Engineer: The target is a bacterial 4-vinyl reductase 4VR domain-containing protein: MAQFQAYSQQVMVNGQTVLSVINGMGAFKETAGKILQRHGLPTPQPTAWYPQQAWLNAFREIAETIGARTLTQIGASIPRSAKFPPGINNVEKALESIDVAYHLNHRGGEIGHYSFVKSGPTQAAMTCRNPYPCEFDRGLIEAVANQFKCAGSVVRVQHDSTKPCRAKQGDSCTYVISW

The starting antibody Fv, numbered sequentially along each chain, is: VH: QVQLVQSGAEVKKPGSSVKVSCKASGGSINNFVISWVRQAPGQGLEWMGWIVPINGVTNYAQKFQGRVIITADESSNTAYMELNSLKSEDTAVYYCAKSPPLDPGKIVWFVGLDLDIWGQGTMVTVSS VL: DIVLTQTPLSLPVSLGDQASISCRSSQSVVDSGGDSYFHWYLQKPGQSPKLLIYKVSNRFSGVPDRFSGSGSGTDFTLKISRVEAEDLGVYFCSQLPSINSLTFGAGTKLELK

The predicted pose of the binder on its target:
Amino acid sequence: MAQFQAYSQQVMVNGQTVLSVINGMGAFKETAGKILQRHGLPTPQPTAWYPQQAWLNAFREIAETIGARTLTQIGASIPRSAKFPPGINNVEKALESIDVAYHLNHRGGEIGHYSFVKSGPTQAAMTCRNPYPCEFDRGLIEAVANQFKCAGSVVRVQHDSTKPCRAKQGDSCTYVISW
Amino acid sequence: QVQLVQSGAEVKKPGSSVKVSCKASGGSINNFVISWVRQAPGQGLEWMGWIVPINGVTNYAQKFQGRVIITADESSNTAYMELNSLKSEDTAVYYCAKSPPLDPGKIVWFVGLDLDIWGQGTMVTVSS
Amino acid sequence: DIVLTQTPLSLPVSLGDQASISCRSSQSVVDSGGDSYFHWYLQKPGQSPKLLIYKVSNRFSGVPDRFSGSGSGTDFTLKISRVEAEDLGVYFCSQLPSINSLTFGAGTKLELK
């Protein structure tokens, strides 16, 4: 199963990523903190590096505790913990930047990728090939797009059920995005 | 204090390749972002690309995409820049330079490029 | 892509003069927090460039306080309150306009009259 399984045991994630996810949990933050402690991550430090598999094991338990809708909200909180680079001024550029950010916050081996393919002036697909849960990535994509949309436009992100799904024994998920 | 020491000058023929090294001392290369910048004789500075050595992520200027390969080796604490299919216009001094990480407390979304420590430069001359 | 236009390209001075170098960006670019990644470098003859000012106005470690940077939007300025002999050389501005690029100005040569 691709979800919650690091591509190799050498892969590390930075503490800022763990903290940003946990800080987006609202009422569940204390519960998530206890779960992190059980998985050897009691006080993540922003600039330190931790085994991704330990983080993914904790994230799996958190996800089982709080449910799929909360995963979407946690994913949506990630852009709020980010400082986006100069020159990102529209949805397309913002979505393309996710893969770079993903790689900057991991190390130690293959980690997959976010593959963006534009299909129209305000339409695209994102294929997420990584060990993180489907609804987290949907929330992330939606929140990034909303941050850079034109006023009055509506962002829609739909999980493409005609393509492989990480929750259904696939190694990727595909999301159709309009804005 | 961190220092970056580059390999020596090279004379190359058109069509060949060059690989310039940049060895760090006073700190691990994994703590930095390494950029490569060149300066043709009498000209200004031209950014070529960067690498994040700790995770191997690279980014290249469009002009050099397909001709430049930037790598890093943790065991030797050294970054490399390889430029292929050399032309006379590639005659320049090639610098490596480092930049610090971005602000703590935020997810890292991009590499800041305030180039705070520079190597001494490597003259590459491309002539027949 | 952006273009950085430095003025003047050559700035003759006497020691002790004030000096001012301008750099204009073809468009205003900032990160999501409003910061401009605009920097100044000095390259002395036969040497590598050295960082003077980062993110518009912050002096790098060891840079004398006679150097100051300012600006916003598209207009940026480096000032030297009293030029000393060690300040002579070529000054470059730079800006990070996007993830995939770093742009330098053409340079301003600060030289004795």
């Amino acid at each position: 199963m691709a979800q919650f399984q690091a591509y190799s045991q050498q892969v590390m994630v930075n503490g800022q990523t763990v903290l940003s996810v946990i800080n987006g949990m609202g009422a569940f933050k204390e519960t998530a903190g206890k779960i992190l402690q059980r998985h050897g991550l009691p006080t993540p430090q922003p600039t330190a590096w931790y085994p991704q598999q330990a983080w993914l094991n904790a994230f799996r338990e958190i996800a089982e505790t709080i449910g799929a809708r909360t995963l979407t909200q946690i994913g949506a909180s990630i852009p709020r913990s980010a400082k986006f680079p100069p020159g990102i001024n529209n949805v397309e550029k913002a979505l393309e930047s996710i893969d770079v950010a993903y790689h900057l916050n991991h190390r130690g081996g293959e980690i997959g990728h976010y593959s963006f393919v534009k299909s129209g002036p305000t339409q695209a697909a994102m294929t997420c090939r990584n060990p993180y849960p489907c609804e987290f990535d949907r929330g992330l994509i939606e929140a990034v797009a909303n941050q850079f949309k034109c006023a009055g436009s509506v962002v829609r992100v739909q999980h493409d059920s005609t393509k492989p799904c990480r929750a259904k024994q696939g190694d990727s998920c595909t999301y159709v995005i309009s804005w | 204090q961190v220092q970056l020491v580059q390999s020596g000058a090279e004379v190359k023929k058109p069509g060949s390749s060059v690989k310039v090294s940049c060895k760090a001392s006073g700190g691990s290369i994994n703590n930095f972002v390494i950029s490569w910048v060149r300066q043709a004789p009498g000209q200004g500075l031209e950014w070529m690309g960067w690498i994040v050595p700790i995770n191997g992520v690279t980014n290249y200027a469009q002009k050099f995409q397909g001709r430049v390969i930037i790598t890093a080796d943790e065991s030797s604490n050294t970054a490399y820049m390889e430029l292929n299919s050399l032309k006379s216009e590639d005659t320049a001094v090639y610098y490596c330079a480092k930049s610090p990480p971005l602000d703590p407390g935020k997810i890292v979304w991009f590499v800041g490029l305030d180039l705070d420590i520079w190597g001494q430069g490597t003259m590459v001359t491309v002539s027949s | 892509d952006i273009v950085l236009t430095q003025t003047p390209l050559s700035l003759p001075v006497s020691l002790g003069d004030q000096a001012s170098i301008s750099c204009r960006s073809s468009q205003s670019v900032v990160d999501s927090g409003g910061d401009s990644y605009f920097h100044w470098y000095l390259q002395k003859p036969g040497q590598s460039p050295k960082l003077l000012i980062y993110k518009v106005s912050n002096r790098f470690s060891g840079v004398p306080d006679r150097f100051s940077g300012s600006g916003s939007g598209t207009d940026f300025t480096l000032k030297i309150s009293r030029v000393e002999a060690e300040d002579l050389g070529v000054y470059f501005c730079s800006q990070l306009p996007s993830i995939n690029s770093l742009t330098f100005g053409a340079g301003t040569k600060l030289e004795l009259k």

Analyst: Every structure and binding outcome here is predicted, not measured.

Engineer: What do HC I107T, HC F110L and LC S98R do? In CDR-H3, Ile107 contacts target Ser20 and Ser81, and Phe110 covers target Lys83 through Pro86. Ser98 grazes Pro86.

Analyst: The design is far inferior by the score to the start, our reference. Thr107 hydrogen-bonds to both serines, but Leu110 reaches only Pro85, and Arg98 approaches target Lys93. Lost packing and charge repulsion may both contribute.

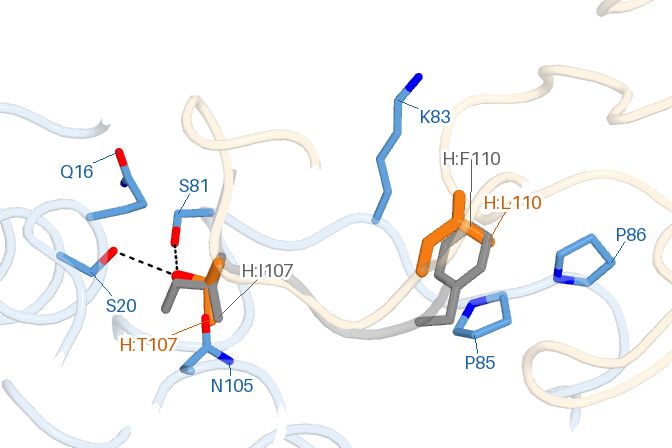
HC I107T and F110L near target Ser20, Ser81 and Pro85, with old side chains gray, new ones orange and target residues blue. Dashes in these pictures mark polar contacts in a single prediction; the text counts only contacts that most of the models share.

Engineer: And LC Y37S? This CDR-L1 tyrosine rests against target Pro86.

Analyst: It comes out level with the reference. Serine hardly reaches Pro86, so the ring seems dispensable.

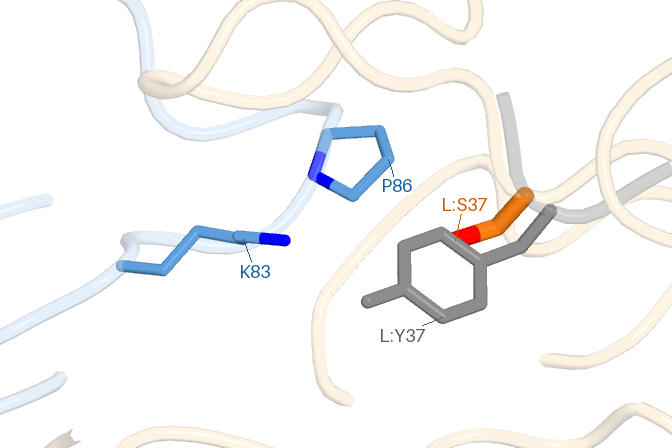
LC Y37S beside target Lys83 and Pro86.

Engineer: How about HC G105P with LC D31S and Y37N? Gly105 skims target Gln16, Asp31 salt-bridges target Lys83 and touches Pro85 and Pro86, and Tyr37 meets Pro86.

Analyst: By the score, that is far inferior. Pro105 gains a backbone hydrogen bond to Gln16, but Ser31 keeps only Pro86, from which Asn37 and HC Phe110 withdraw. The missing salt bridge is a plausible cause, though not isolated.

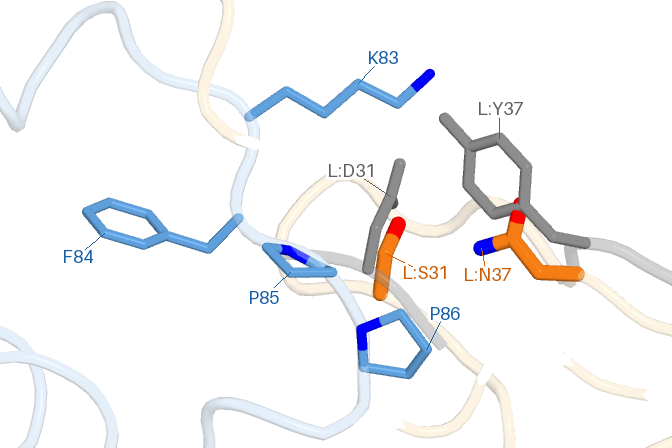
LC D31S and Y37N by target Lys83 through Pro86.

Engineer: What about LC S98L, where the CDR-L3 serine brushes target Pro86?

Analyst: It ties with the reference. Leucine stays just as peripheral, and added contacts elsewhere bring no evident benefit.

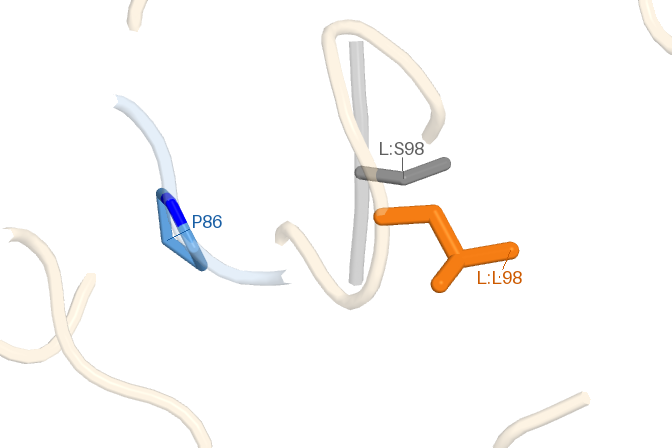
LC S98L next to target Pro86.

Engineer: Consider HC N55D, HC G105I and LC P97D. Asn55, in CDR-H2, hydrogen-bonds to the backbone of target His103 and His106. Gly105 lightly touches target Gln16, and Pro97 target Pro86 and Gly87.

Analyst: The combination is far inferior by the score. Asp55 contacts target Arg107 but loses those bonds, while the other two remain marginal. Aspartate cannot donate hydrogen bonds as an amide does, which may outweigh new ones elsewhere.

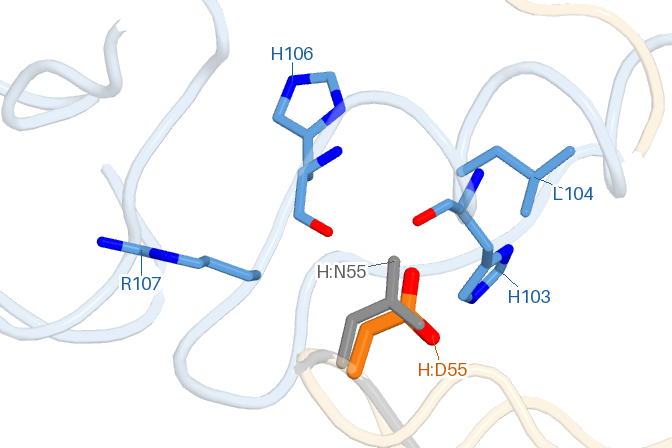
HC N55D among target His103, Leu104, His106 and Arg107.

Engineer: What happens with HC I54W? The isoleucine lies against target Trp49 and Arg107.

Analyst: The score is essentially unchanged. Tryptophan keeps Arg107 and trades Trp49 for a hydrogen bond to the target's His106 backbone, apparently an even exchange.

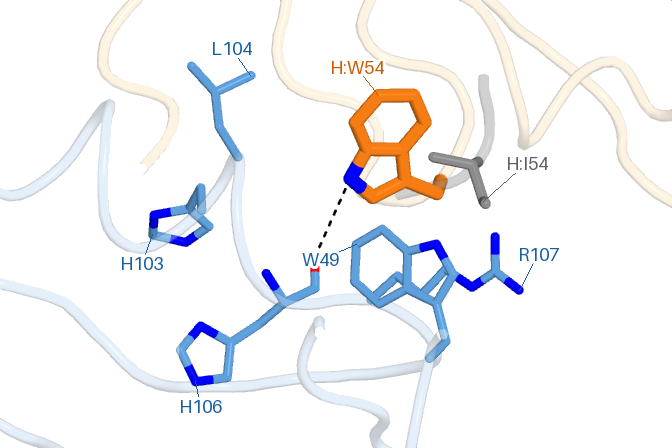
HC I54W with target Trp49, His106 and Arg107.

Engineer: Take HC W109N, HC F110L and LC G33N. Trp109 nestles among target Ala82, Phe84, Pro85, Ile98, Ala101 and Val144, and hydrogen-bonds to Ser97. Phe110 spans target Lys83 through Pro86, and Gly33 skims Lys83.

Analyst: This design is far inferior by the score, and its placement is too uncertain to assign contacts. Removing both aromatics probably strips out the hydrophobic anchor, but the changes cannot be separated.

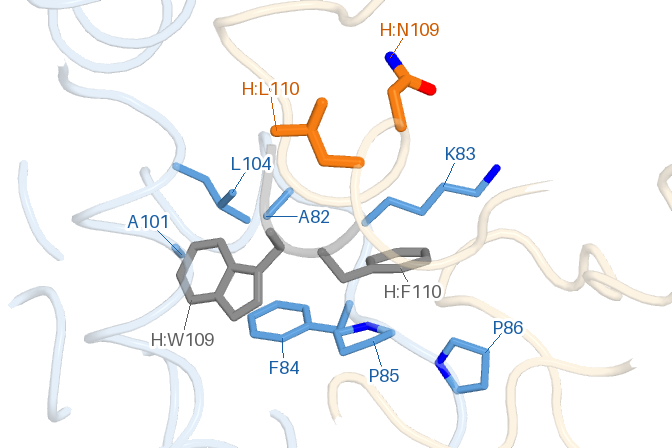
HC W109N and F110L, overlaid on the earlier design's pose, near target Phe84, Pro85 and Ala101.

Engineer: And LC D31W alone, replacing the aspartate that pairs with target Lys83?

Analyst: It is far inferior by the score. Tryptophan contacts target Phe84, Pro85 and Pro86, but the salt bridge disappears, and HC Trp109 and Phe110 lose part of their hold on that loop. Both charge and size likely matter.

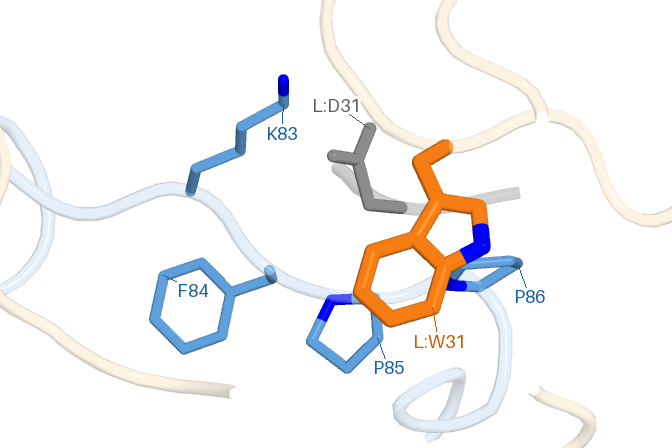
LC D31W against target Lys83 through Pro86.

Engineer: What of HC G105W, V108I and F110W? Gly105 grazes target Gln16, Val108 contacts target Leu104 and bonds through its backbone to Asn105, and Phe110 covers the Lys83 loop.

Analyst: They finish even with the reference. Trp105 reaches target Pro46, Ile108 keeps valine's contacts, and Trp110 hydrogen-bonds to the Lys83 backbone. HC Trp109 loses target Pro85, so gains and losses may cancel.

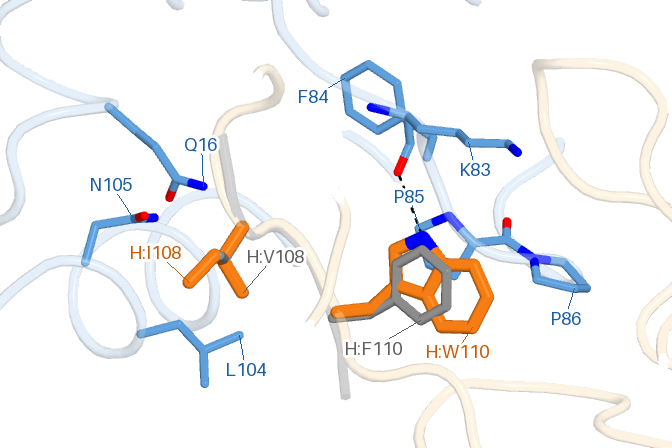
HC F110W and V108I near target Lys83, Pro85, Leu104 and Asn105.

Engineer: How does HC V108I fare by itself, at that contact with target Leu104 and Asn105?

Analyst: It is superior by the score and becomes the reference. Ile108 keeps both interactions, and HC Val52 and Val57 now meet Leu104 too. The extra carbon likely tightens this hydrophobic cluster, a benefit the two tryptophans apparently masked.

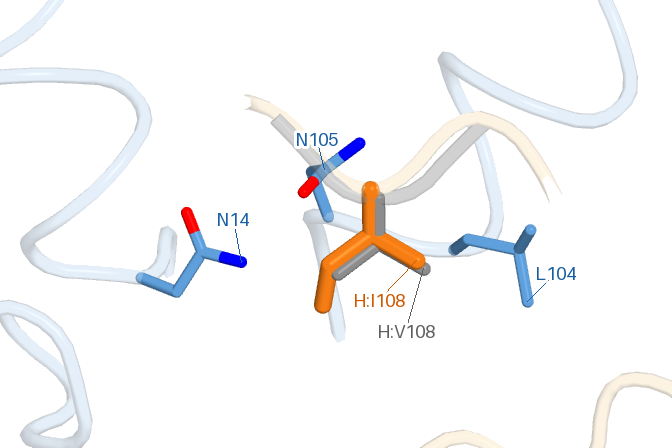
HC V108I beside target Leu104 and Asn105.

Engineer: Now add HC V52Y, I54V and G105D. Val52 touches target Leu104, Ile54 target Trp49 and Arg107, and Gly105 only skims target Gln16.

Analyst: By the score the trio is superior, and all three carry forward. Tyr52 and Val54 keep those partners, and Asp105's backbone bonds to Gln16. HC Trp50 also reaches Leu104, and HC Lys106 reaches target Lys83. Fuller enclosure of Leu104 may help, though no single change can be credited.

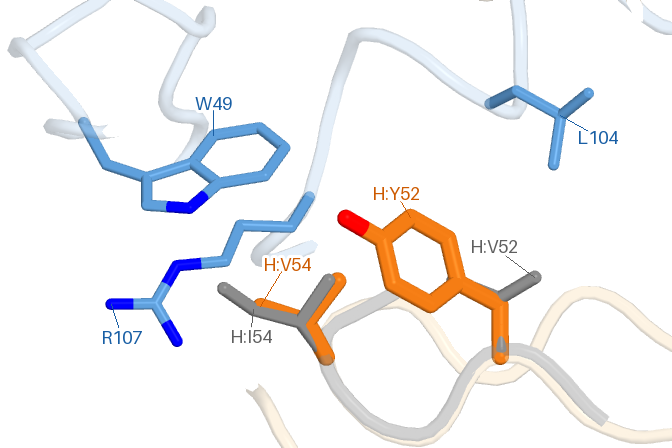
HC I54V and V52Y with target Trp49, Leu104 and Arg107.

Engineer: What does HC V57K do? The valine sits against target His103 and Leu104.

Analyst: The result is far inferior by the score, despite a salt bridge to target Asp99. Lys57 and HC Trp50 lose Leu104, and HC Asn55 loses a hydrogen bond to its backbone. A long, charged side chain seems to disrupt the cluster.

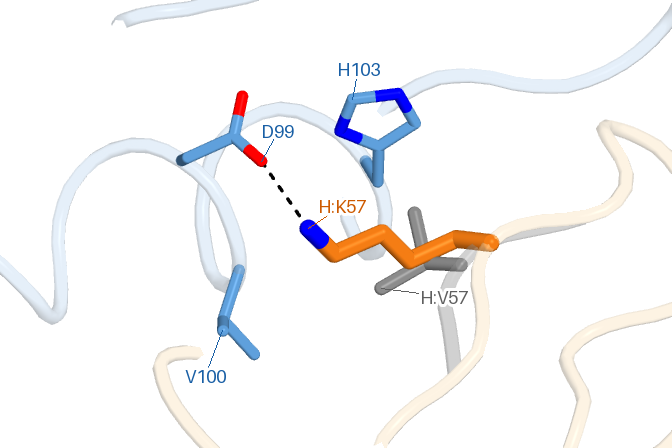
HC V57K near target Asp99, Val100 and His103, with the old binder overlaid on the new pose.

Engineer: And HC N55F? Asn55 currently bonds to the backbone of target His103, Leu104 and His106.

Analyst: That is far inferior by the score. Phenylalanine spreads over target His103, His106, Arg107, Gly109 and Ile111, but the bonds vanish, and HC Trp50 and Val57 leave Leu104. As with aspartate, losing the amide's hydrogen bonds is the likely cost.

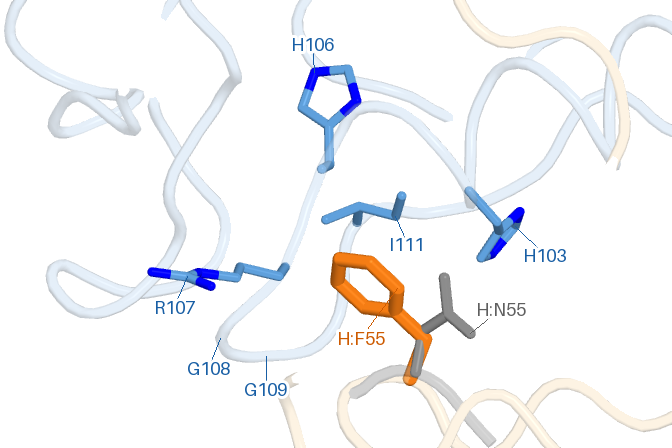
HC N55F near target His103, His106 and Arg107, with the old binder overlaid on the new pose.

Engineer: What about LC V29F, where valine scarcely meets target Pro86?

Analyst: It matches the reference. The ring hardly engages Pro86 either, so the added bulk probably goes unused.

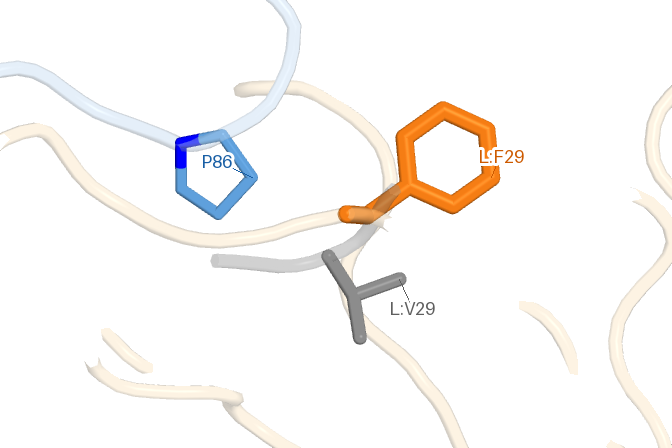
LC V29F near target Pro86.

Engineer: Consider HC P104D with LC Y37H and I99S. Pro104 brushes target Gln16, Pro46 and Thr47, Tyr37 contacts target Pro86, and Ile99 target Pro85.

Analyst: This design is superior by the score and takes over as the reference. Asp104 remains peripheral, His37 keeps Pro86, and Ser99 merely grazes it. Several interactions disappear, including HC Asp105's bond to Gln16, so the contacts don't explain the gain.

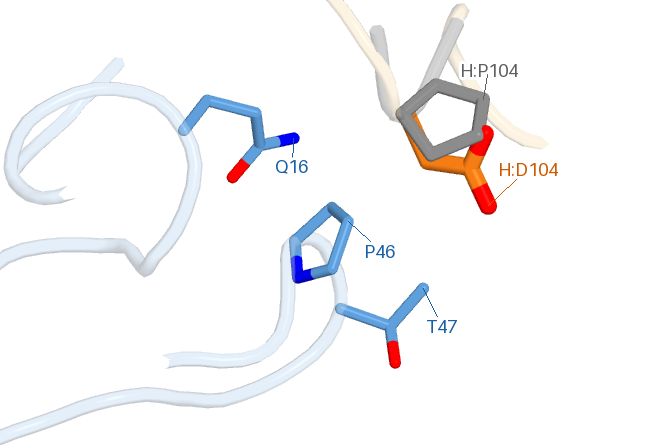
HC P104D near target Gln16, Pro46 and Thr47.

Engineer: How about HC I107P with LC D35G and L96E? Ile107 touches target Thr17, Ser20 and Ile78 and pairs backbones with Ser81. Asp35 salt-bridges target Lys83, and Leu96 skims Pro86.

Analyst: By the score, it is inferior. Proline, lacking a backbone NH, loses the Ser81 bond, and Glu96 stays marginal. Gly35 and LC Asp31 both lose Lys83. Either polar loss could be responsible.

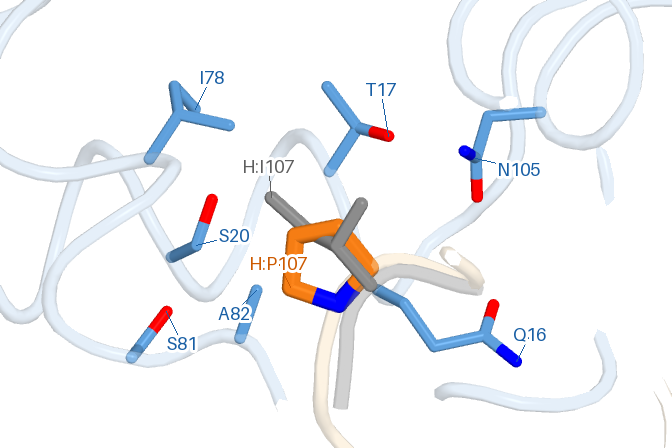
HC I107P among target Gln16, Ser20, Ile78 and Ser81.

Engineer: And HC Y52K, HC F110Y and LC D31E? Tyr52 contacts target Leu104, Phe110 target Lys83 through Pro85, and Asp31 the Lys83 charge and both neighbouring prolines.

Analyst: These are inferior by the score. Tyr110 keeps its contacts and Glu31 the salt bridge, but Glu31 loses Pro85 and Lys52 hardly reaches Leu104. Thinner hydrophobic packing may be the reason.

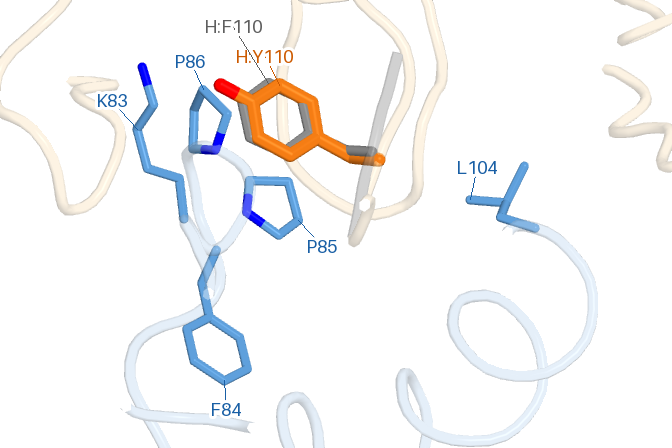
HC F110Y beside target Lys83, Phe84 and Pro85.

Engineer: Which design is best overall?

Analyst: The one carrying HC V52Y, I54V, P104D, G105D and V108I with LC Y37H and I99S. It is far superior to the start by the score, with a confidently predicted interface: VH: QVQLVQSGAEVKKPGSSVKVSCKASGGSINNFVISWVRQAPGQGLEWMGWIYPVNGVTNYAQKFQGRVIITADESSNTAYMELNSLKSEDTAVYYCAKSPPLDDDKIIWFVGLDLDIWGQGTMVTVSS VL: DIVLTQTPLSLPVSLGDQASISCRSSQSVVDSGGDSHFHWYLQKPGQSPKLLIYKVSNRFSGVPDRFSGSGSGTDFTLKISRVEAEDLGVYFCSQLPSSNSLTFGAGTKLELK

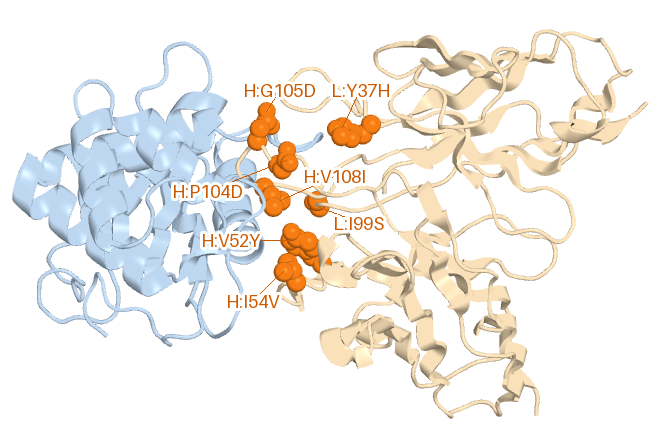
The whole final complex, target pale blue and binder pale orange, with side chains that differ from the start as orange spheres.

Engineer: So what does this target want from a binder?

Analyst: The predictions favor hydrophobic packing around target Leu104, supplied by HC Trp50, Tyr52, Val57 and Ile108, with the HC Asn55 amide bonding to the adjacent backbone. They favor keeping HC Trp109 among target Phe84, Ile98 and Ala101, an aromatic at HC 110 over the Lys83 loop, and HC Ile107's backbone bond to target Ser81. Target Lys83 appears to want compact acidic partners, LC Asp31 and Asp35.

HC 54 and LC 29, 37 and 98 tolerate some substitutions. The predictions argue against lysine in the Leu104 cluster, bulk at LC 31, and trading established backbone hydrogen bonds for more contact surface.